# Mutating an antibody Fv against Geobacter FlgN

The target is the flagellar protein FlgN from Geobacter: MSMTLGDLLVDAERQSSLLLQEAEKLLRDLDIIADDELAQLLARRQEIVDWFQNFDVRLYDCMDGSPDAQAAVAKFRICQKETMERILEIDAMTVALAKGRLASIGDALAACAKEAKVLSAYGETVGGTRRHRLDSVL

The starting Fv, with its heavy and light chains each numbered sequentially: VH: QVQLQESGPGLVKPSETLSLTCAVSGYSISSYLSVGWIRQPPGKGLEWIGSISRYGSTYYNPSLKSRVTISVDTSKNQFSLKLSSVTAADTAVYYCAGVRYWYYGLDNWGQGTLVTVSS VL: QSVLTQPPSVSAAPGQKVTISCSGSSSNIGDYDISWYQQLPGTAPKRLIYDNSNRASGIPDRFSGSKSGTSATLGITGLQTGDEADYYCGTIEGSGAIVFGGGTKLEIK

A model of the two together, with the target as the first chain:
């Protein structure tokens, strides 16, 4: 069964809108999202990407070469580009926040390791007597 | 700053065609996924009339489908409604509206214009 | 055709909280996002909530939305006399059809 060009383009806009919605949700909820919810979100995004896998073939199968068909596709490509650029922008913000959170965790772990080394050094130096806080390490 | 403004005759005779135009400012009509018309009879709820996608696909309320035509003039940044063979039951406030993304709903609404169908 | 069912009216005193329900089916609420619209007397509808729970720009946080299964809810806290209006839920189906609930009149007494 063939679908009209207009129907295919509307379906594609719906898929792009869903992809944008998923990107916005992840950015909004990044700091509270559970692992299984994140996996489900990424799976849904992958399904949308897979829907586009052979889109150019489906698009050409619906085109009749008319000026109206060419104009509709040109309009679609402009709108799609804008939506994809927005998605990429949101994803870049999400990645930047995630990297910042990982760096903060790394800084905290390094501070903990540095405190342990200072405590160990004081234990060796003073024969087990220890009064030093880790205030000079931080 | 996005504004939608309905215009057209406020009084239409029975059996004639109701014709309305929506002018869009502050936003390109081509940036909407779809634009459309909603009406509200006095004292009643909202009724979707129909919509047109940026690609020219039309979607009409089945109860009105045979009488409705919606069209777009992108060069004027306007879209229109024609409802043929009107009766007193078509008396309502008519709103134009736009949809940017499916999950946004109806982002922008016009102020509405009352159309009375009367002899 | 899809149907979204709302109570015809609700009432509460100033300062109180009210909820307005919107019931549908898997083919409208279940599959699609719900928006809420406020219509003050004599004015056009205005979007309050989109994407089930996101407030539109300029809408105070005493307005809230949620969706669970085939049901959606608009919550309004700290009721003010200016909140007296009709409230509609709505959705856009995959077909492109736009569906509204029957509307709920909020009376502040």
């Amino acid at each position: 069964m063939s679908m009209t060009l207009g129907d295919l383009l509307v379906d594609a806009e719906r898929q792009s809108s869903l992809l944008l919605q998923e990107a916005e949700k992840l950015l909004r909820d990044l700091d509270i999202i559970a692992d299984d919810e994140l996996a489900q979100l990424l799976a849904r995004r992958q399904e949308i990407v897979d829907w586009f896998q052979n889109f150019d073939v489906r698009l050409y199968d619906c085109m009749d070469g008319s000026p109206d068909a060419q104009a509709a596709v040109a309009k679609f490509r402009i709108c799609q580009k804008e939506t994809m650029e927005r998605i990429l922008e949101i994803d870049a913000m999400t990645v930047a926040l995630a990297k910042g959170r990982l760096a903060s965790i790394g800084d905290a772990l390094a501070a903990c390791a540095k405190e342990a080394k200072v405590l160990s050094a004081y234990g060796e130096t003073v024969g087990g007597t220890r009064r030093h806080r880790l205030d000079s390490v931080l | 700053q996005v504004q939608l403004q309905e215009s057209g005759p406020g009084l239409v005779k029975p059996s004639e065609t109701l014709s309305l135009t929506c002018a869009v400012s502050g936003y390109s009509i081509s940036s909407y996924l779809s634009v459309g018309w909603i009406r509200q009879p006095p004292g009643k709820g909202l009724e979707w009339i129909g919509s047109i996608s940026r690609y020219g696909s039309t979607y009409y309320n089945p109860s009105l489908k045979s009488r409705v035509t919606i069209s777009v003039d992108t060069s004027k940044n306007q879209f229109s409604l024609k409802l043929s063979s009107v009766t007193a039951a078509d008396t309502a406030v008519y709103y134009c509206a736009g949809v940017r993304y499916w999950y946004y709903g109806l982002d922008n609404w016009g102020q509405g214009t009352l159309v009375t169908v009367s002899s | 055709q899809s149907v979204l069912t709302q109570p015809p009216s609700v009432s509460a005193a100033p300062g109180q909280k009210v909820t307005i329900s919107c019931s549908g089916s898997s083919s409208n609420i279940g599959d699609y996002d719900i928006s809420w619209y406020q219509q003050l007397p004599g004015t056009a509808p205005k979007r309050l909530i989109y994407d089930n729970s996101n407030r539109a720009s300029g809408i105070p946080d005493r307005f809230s939305g949620s969706k669970s299964g085939t049901s959606a809810t608009l919550g309004i806290t700290g009721l003010q006399t200016g909140d007296e209006a009709d409230y509609y839920c709505g959705t856009i189906e995959g077909s492109g059809a736009i569906v509204f609930g029957g509307g709920t009149k909020l009376e502040i007494k």

Nothing here is measured experimentally; every structure and every effect on binding is a computational prediction.

## The light chain's third loop

Round 1 tries light G96N, at a glycine that makes no consistent contact with the target. In this variant, the binder's predicted hold is weaker. The model cannot place the complex reliably, so the contacts offer no explanation, and the starting design remains the incumbent.

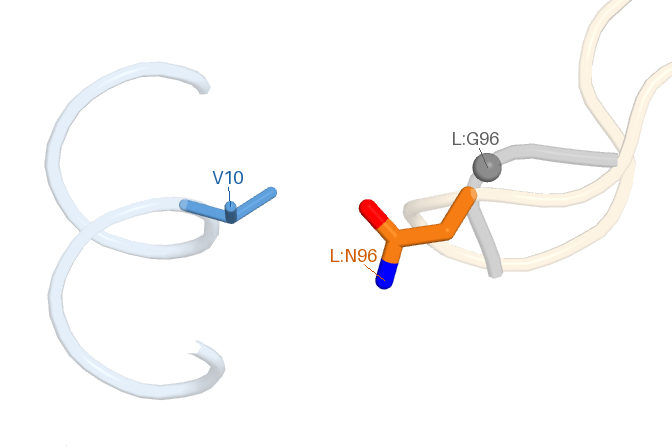
Light G96N and target Val10, with the old side chain gray, the new one orange and the target blue. The close-ups each come from a single predicted structure, whose polar contacts are dashed; only those that persist from model to model count as bonds in the text.

## Heavy-chain loops along the target's helices

Round 2 pairs heavy S57P with heavy Y104R. Ser57 only grazes target Gly6 and Asp7, while Tyr104 brushes target Glu24. The resulting complex is predicted to be tighter than the incumbent's, and both mutations are kept.

Pro57 rests against target Gly6 and Val10, Arg104 forms a salt bridge with Glu24, and heavy Tyr55 now reaches Val10 too. A compact nonpolar ring suits a small greasy patch, and arginine complements an acid, so either mutation could be responsible.

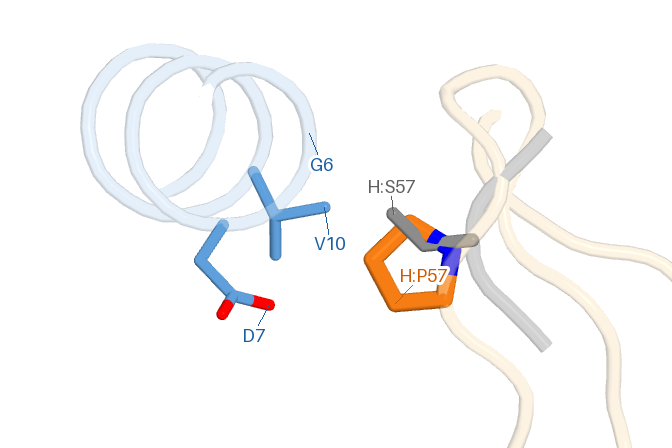
Heavy S57P beside target Gly6, Asp7 and Val10.

Round 3 combines heavy Y55M, light I92E and light G96N. Tyr55 lies against target Leu9, Val10, Glu13 and Phe76 and hydrogen-bonds to Glu13; neither light residue has a consistent partner. In this model, the trio appears to leave the binder better at binding, and all three join the incumbent.

Met55 gives up the hydrogen bond but keeps those neighbors and adds target Lys75, perhaps because its flexible chain fits the hollow well. Glu92 forms a salt bridge with target Arg14, which Asn96 just skims. Heavy Tyr103 also shifts toward Arg14, leaving target Gln21 and Glu24. No single mutation can take the credit, but G96N, unfavorable alone, can evidently belong to a favorable combination.

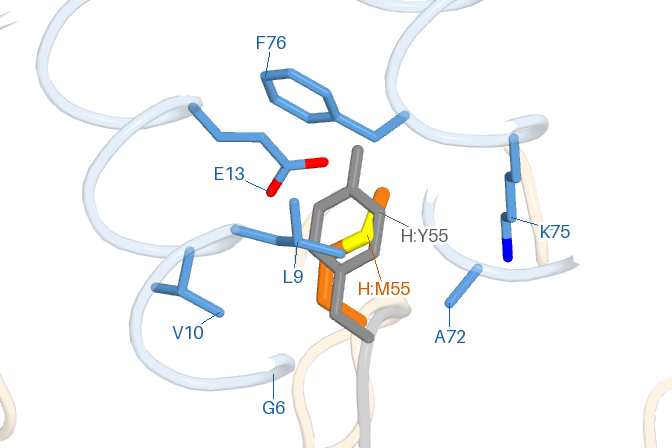
Heavy Y55M among target Leu9, Val10, Glu13, Lys75 and Phe76.

## Around target Glu13 and Arg14

Round 4 makes heavy R54H and heavy Y103G. Arg54 has a salt bridge to target Glu13, a backbone hydrogen bond with Lys75 and contact with Cys79. Tyr103 leans on target Arg14 and Leu18. Together, the mutations sharply weaken predicted affinity and are dropped.

No dependable bound structure emerges. Histidine is shorter than arginine and mostly uncharged, and glycine has no side chain, so lost charge pairing and lost packing are both plausible causes.

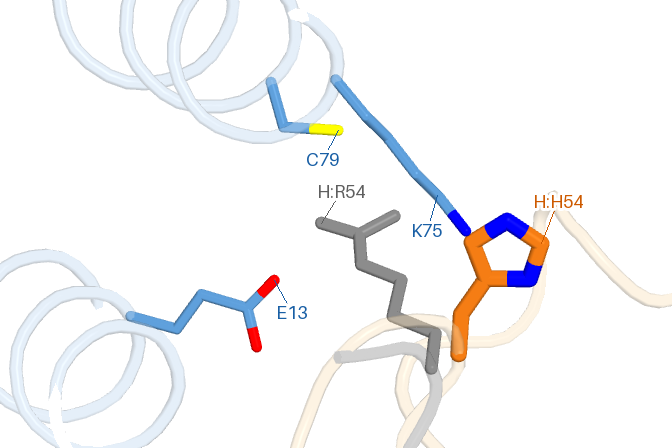
Heavy R54H laid onto the incumbent's pose, near target Glu13, Lys75 and Cys79.

Round 5 tests heavy M55Y, heavy Y103W and light D33S. Met55 occupies the hollow around target Leu9 and Phe76, Tyr103 meets Arg14 and Leu18, and Asp33 sits at the edge of Gln21. The variant's modelled hold is much weaker, so the incumbent stays.

Its placement is too uncertain to read contacts from. The larger heavy-chain side chains might disturb the fit, though the light-chain change cannot be ruled out.

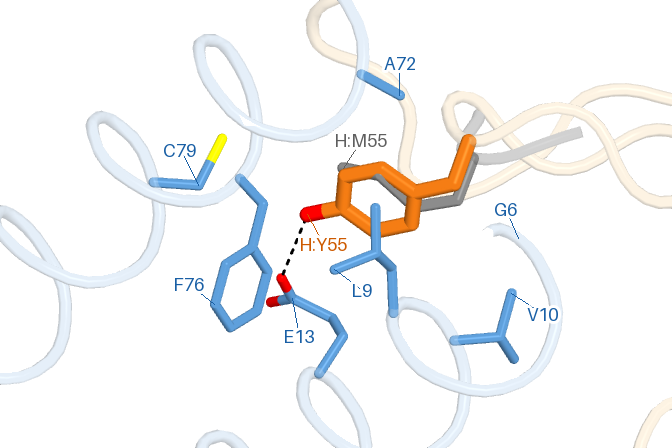
Heavy M55Y with target Leu9, Val10, Glu13 and Phe76.

Round 6 brings heavy R54Y, heavy M55I and light N96F. These replace the arginine paired with target Glu13, the methionine in the neighboring hollow and the asparagine skimming target Arg14. The complex is expected to be far looser, and none is kept.

The model settles on no trustworthy arrangement. Tyrosine cannot form the salt bridge and branched isoleucine is less adaptable than methionine, either of which might contribute.

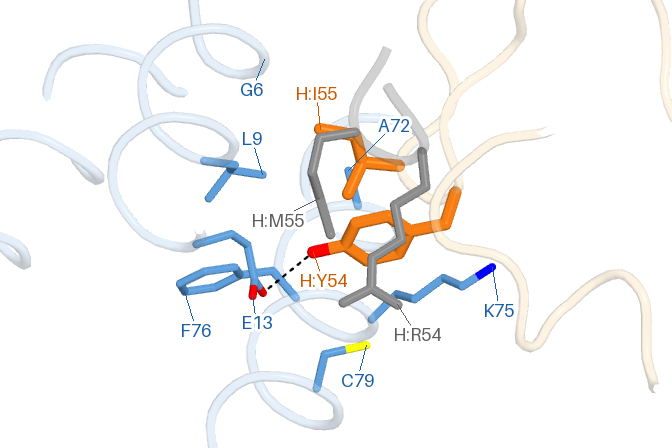
Heavy M55I and R54Y near target Leu9, Glu13, Lys75, Phe76 and Cys79.

## Light-chain polar positions

Round 7 changes only light N96D, where asparagine makes glancing contact with target Arg14. In this model, the mutation leaves the binder worse at binding, so Asn96 stays.

An acid near an arginine sounds attractive, but Asp96 finds no lasting partner. Light Glu92 already pairs with Arg14, and another negative charge may pay the cost of shedding water without earning a salt bridge.

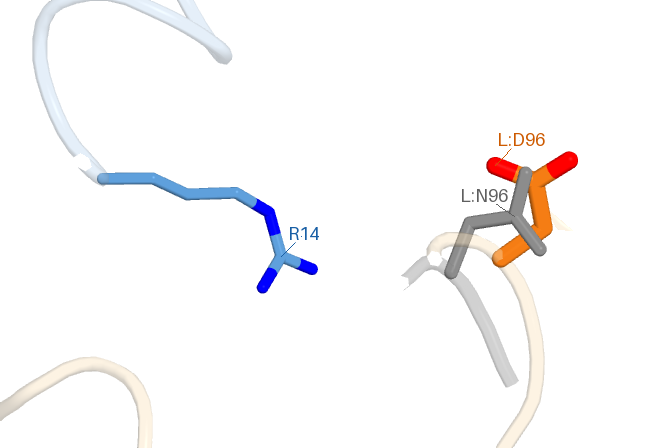
Light N96D next to target Arg14.

Round 8 applies light D51E and light E92L. Asp51 sits near the similarly charged target Glu24, and Glu92 is salt-bridged to target Arg14. Predicted affinity falls steeply, and the pair is discarded.

Glu51 touches target Gln21, while Leu92 makes no consistent contact. Heavy Tyr59 gains a hydrogen bond to target Asp7 as heavy Pro57 loses touch with it. The missing Arg14 salt bridge is the likeliest cause, although this round does not isolate it.

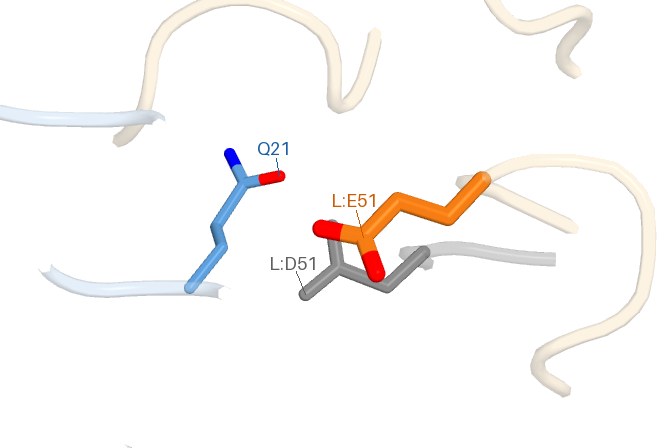
Light D51E beside target Gln21.

## From target Gly6 to Glu24

Round 9 introduces heavy P57R, Y103I and R104K. Pro57 covers target Gly6, Asp7 and Val10, Tyr103 lies on Arg14 and Leu18, and Arg104 pairs with Glu24. The binder's computed hold is far weaker, leaving the incumbent in place.

With no reliable complex to inspect, the cause is open. Lysine preserves the charge at 104, but the variant also trades away a rigid proline and a broad aromatic ring.

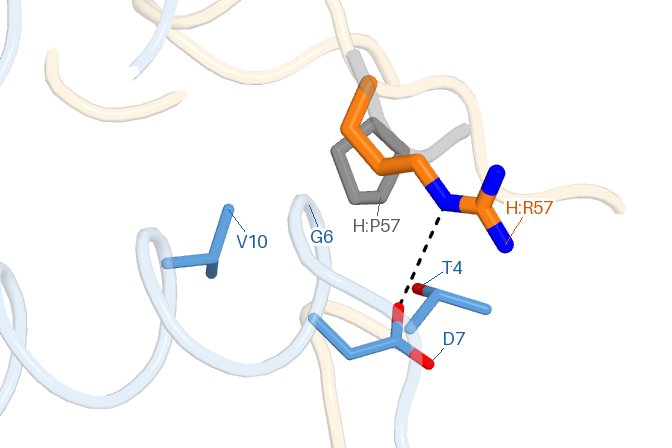
Heavy P57R near target Thr4, Gly6, Asp7 and Val10.

Round 10 makes heavy Y101S, Y103W and R104E. Tyr101 rests on target Leu20, Tyr103 on Arg14 and Leu18, and Arg104 is bridged to Glu24. This complex is predicted to be much looser, and the mutations are set aside.

Ser101 and Glu104 have no consistent target contacts, and Trp103 lies on target Ser17 and Gln21 instead. Hydrogen bonds appear from heavy Tyr59 to target Asp7 and from light Asp51 to Gln21, apparently without compensating. Reversing the charge that faces Glu24 probably contributes to the loss.

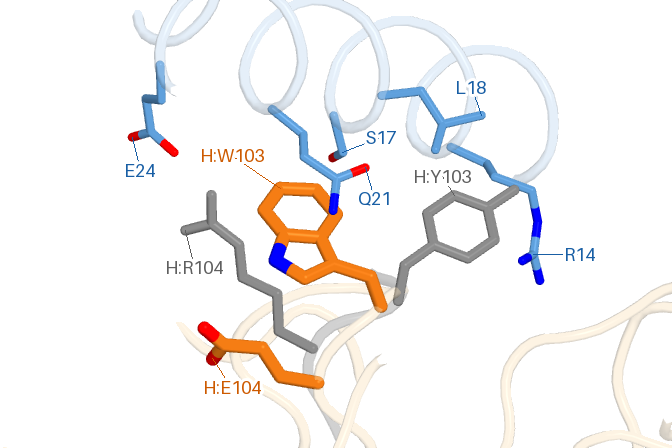
Heavy Y103W and R104E along target Arg14, Ser17, Leu18, Gln21 and Glu24.

Round 11 restores two starting residues through heavy M55Y and R104Y. Out go the methionine in the target's Leu9 and Phe76 hollow and the arginine paired with Glu24. In this model, the binder becomes far worse at binding, so neither reversion is kept.

Tyr55 regains its hydrogen bond to target Glu13 but misses Lys75, and Tyr104 only brushes Glu24. Heavy Tyr103 swings from Arg14 back to Gln21 and Glu24, while heavy Arg54 loses its backbone bond with Lys75. This suggests that Met55, Arg104 or both help set how their neighbors meet the target.

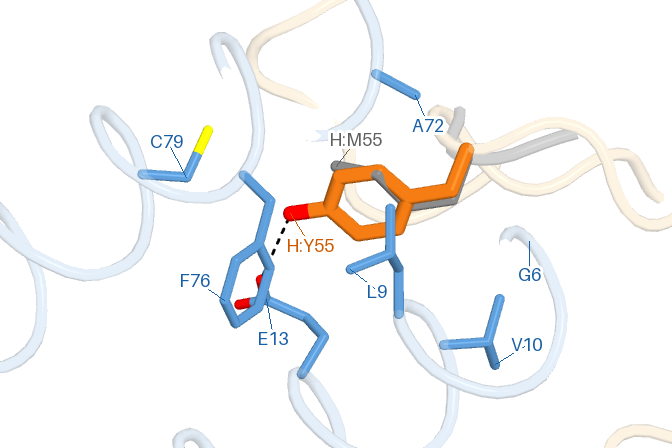
Heavy M55Y among target Leu9, Val10, Glu13, Phe76 and Cys79.

## The target's Lys75 and its surroundings

Round 12 combines heavy S30Q, heavy M55V and light D51H. Ser30 grazes target Lys75, Met55 spans the hollow from Leu9 to Lys75, and Asp51 lies near Glu24. The set greatly weakens predicted affinity and is not carried forward.

Gln30 still only grazes Lys75, and His51 finds no partner. Val55 keeps target Leu9, Val10 and Phe76 but loses Glu13 and Lys75, while heavy Trp102 and Tyr103 lose Glu13 and Arg14, respectively. Valine may be too short here, and removing the like charge at light 51 does not rescue the combination.

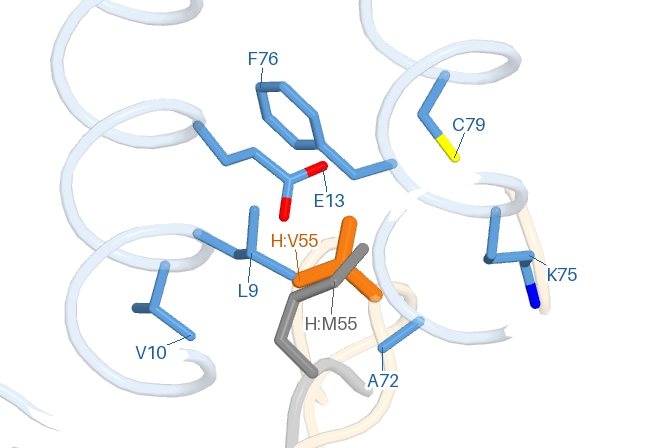
Heavy M55V with target Leu9, Val10, Glu13, Lys75 and Phe76.

Round 13 pairs heavy S30D, at the serine bordering target Lys75, with light E92W, at the glutamate bridged to target Arg14. The expected hold is much weaker, and the incumbent stands.

The model cannot position this variant with confidence. As in round 8, removing the acid at light 92 accompanies a large predicted loss, which points to its salt bridge, though both rounds include another mutation.

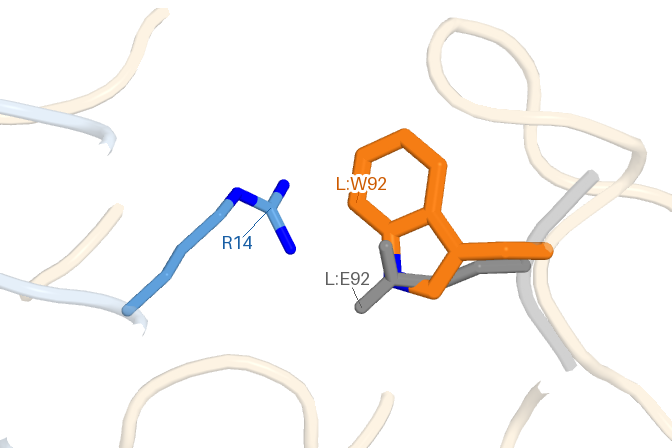
Light E92W laid onto the incumbent's pose, beside target Arg14.

## Charges in the heavy-chain loops

Round 14 tests heavy Y101E alone, replacing a tyrosine that rests on target Leu20. The complex is predicted to be tighter, and this variant becomes the incumbent.

Glu101 gives up Leu20 and sits near target Glu24, a like charge. Heavy Arg54 now also presses against target Glu13, while heavy Pro57 loses Asp7. These contacts do not readily explain the gain.

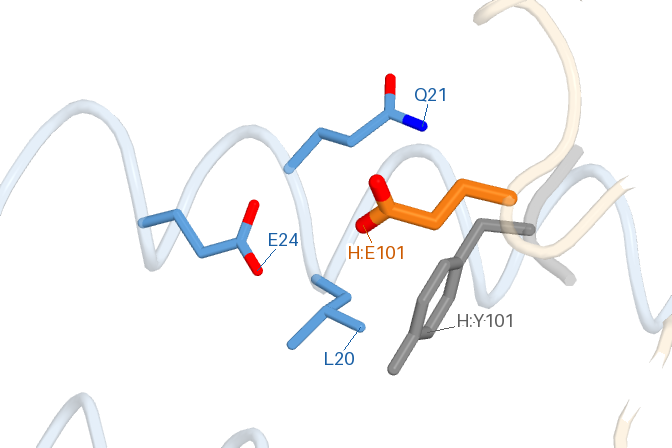
Heavy Y101E near target Leu20, Gln21 and Glu24.

Round 15 tries heavy R54W, heavy R104S and light S95Y. Arg54 engages target Glu13, Lys75 and Cys79, Arg104 meets Gln21 and Glu24, and Ser95 lightly touches Arg14. In this model, the binder ends up far worse at binding, and the mutations are dropped.

No credible bound arrangement is found. Neither tryptophan nor serine can make arginine's salt bridge, so losing the pairings with both target glutamates is a plausible reason.

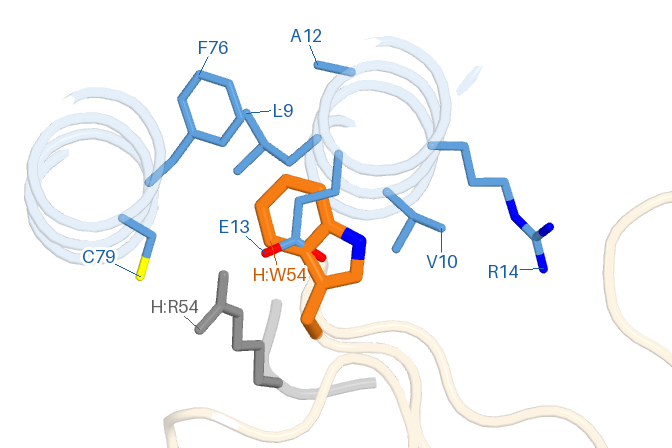
Heavy R54W laid onto the incumbent's pose, near target Glu13, Phe76 and Cys79.

## What FlgN wants from a binder

The best design is the one from round 14: VH: QVQLQESGPGLVKPSETLSLTCAVSGYSISSYLSVGWIRQPPGKGLEWIGSISRMGPTYYNPSLKSRVTISVDTSKNQFSLKLSSVTAADTAVYYCAGVREWYRGLDNWGQGTLVTVSS VL: QSVLTQPPSVSAAPGQKVTISCSGSSSNIGDYDISWYQQLPGTAPKRLIYDNSNRASGIPDRFSGSKSGTSATLGITGLQTGDEADYYCGTEEGSNAIVFGGGTKLEIK

It carries heavy Y55M, S57P, Y101E and Y104R with light I92E and G96N. It is predicted to bind far better than the starting design, with moderate confidence in the modelled interface.

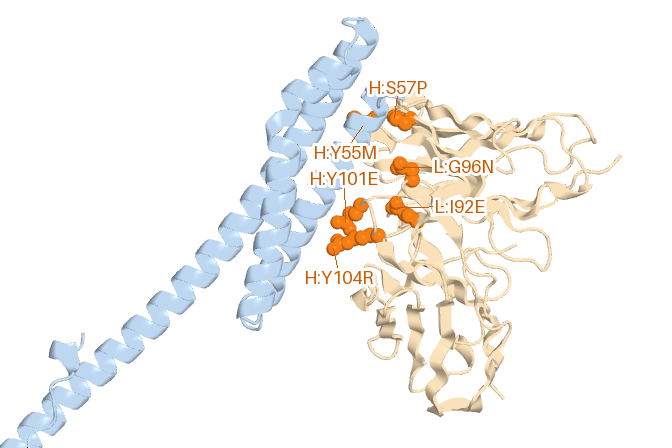
The whole final complex, with the target pale blue, the binder pale orange and side chains that differ from the start as orange spheres.

The predictions favor complementary charges along the target's helical face: arginine at heavy 54 for target Glu13, arginine at heavy 104 for Glu24, and glutamate at light 92 for Arg14. Neutral asparagine at light 96, which hydrogen-bonds to Arg14 in the final model, is preferred over aspartate. Glutamate also beats tyrosine at heavy 101, for reasons that remain unclear.

Between the charges, the models favor close packing. Long, flexible methionine at heavy 55 fills the hollow by target Leu9, Val10 and Phe76, and compact proline at heavy 57 covers Gly6 and Val10. Heavy Trp102 lies across target Glu13, Arg14 and Ser17, and heavy Tyr103 across Arg14 and Leu18. Heavy Tyr59 adds a hydrogen bond to target Asp7.

The predictions discourage replacing the salt-bridging residues, putting branched or aromatic side chains at heavy 55, or exchanging heavy Tyr103. Those warnings all come from combined mutations, so each is less certain for any one position.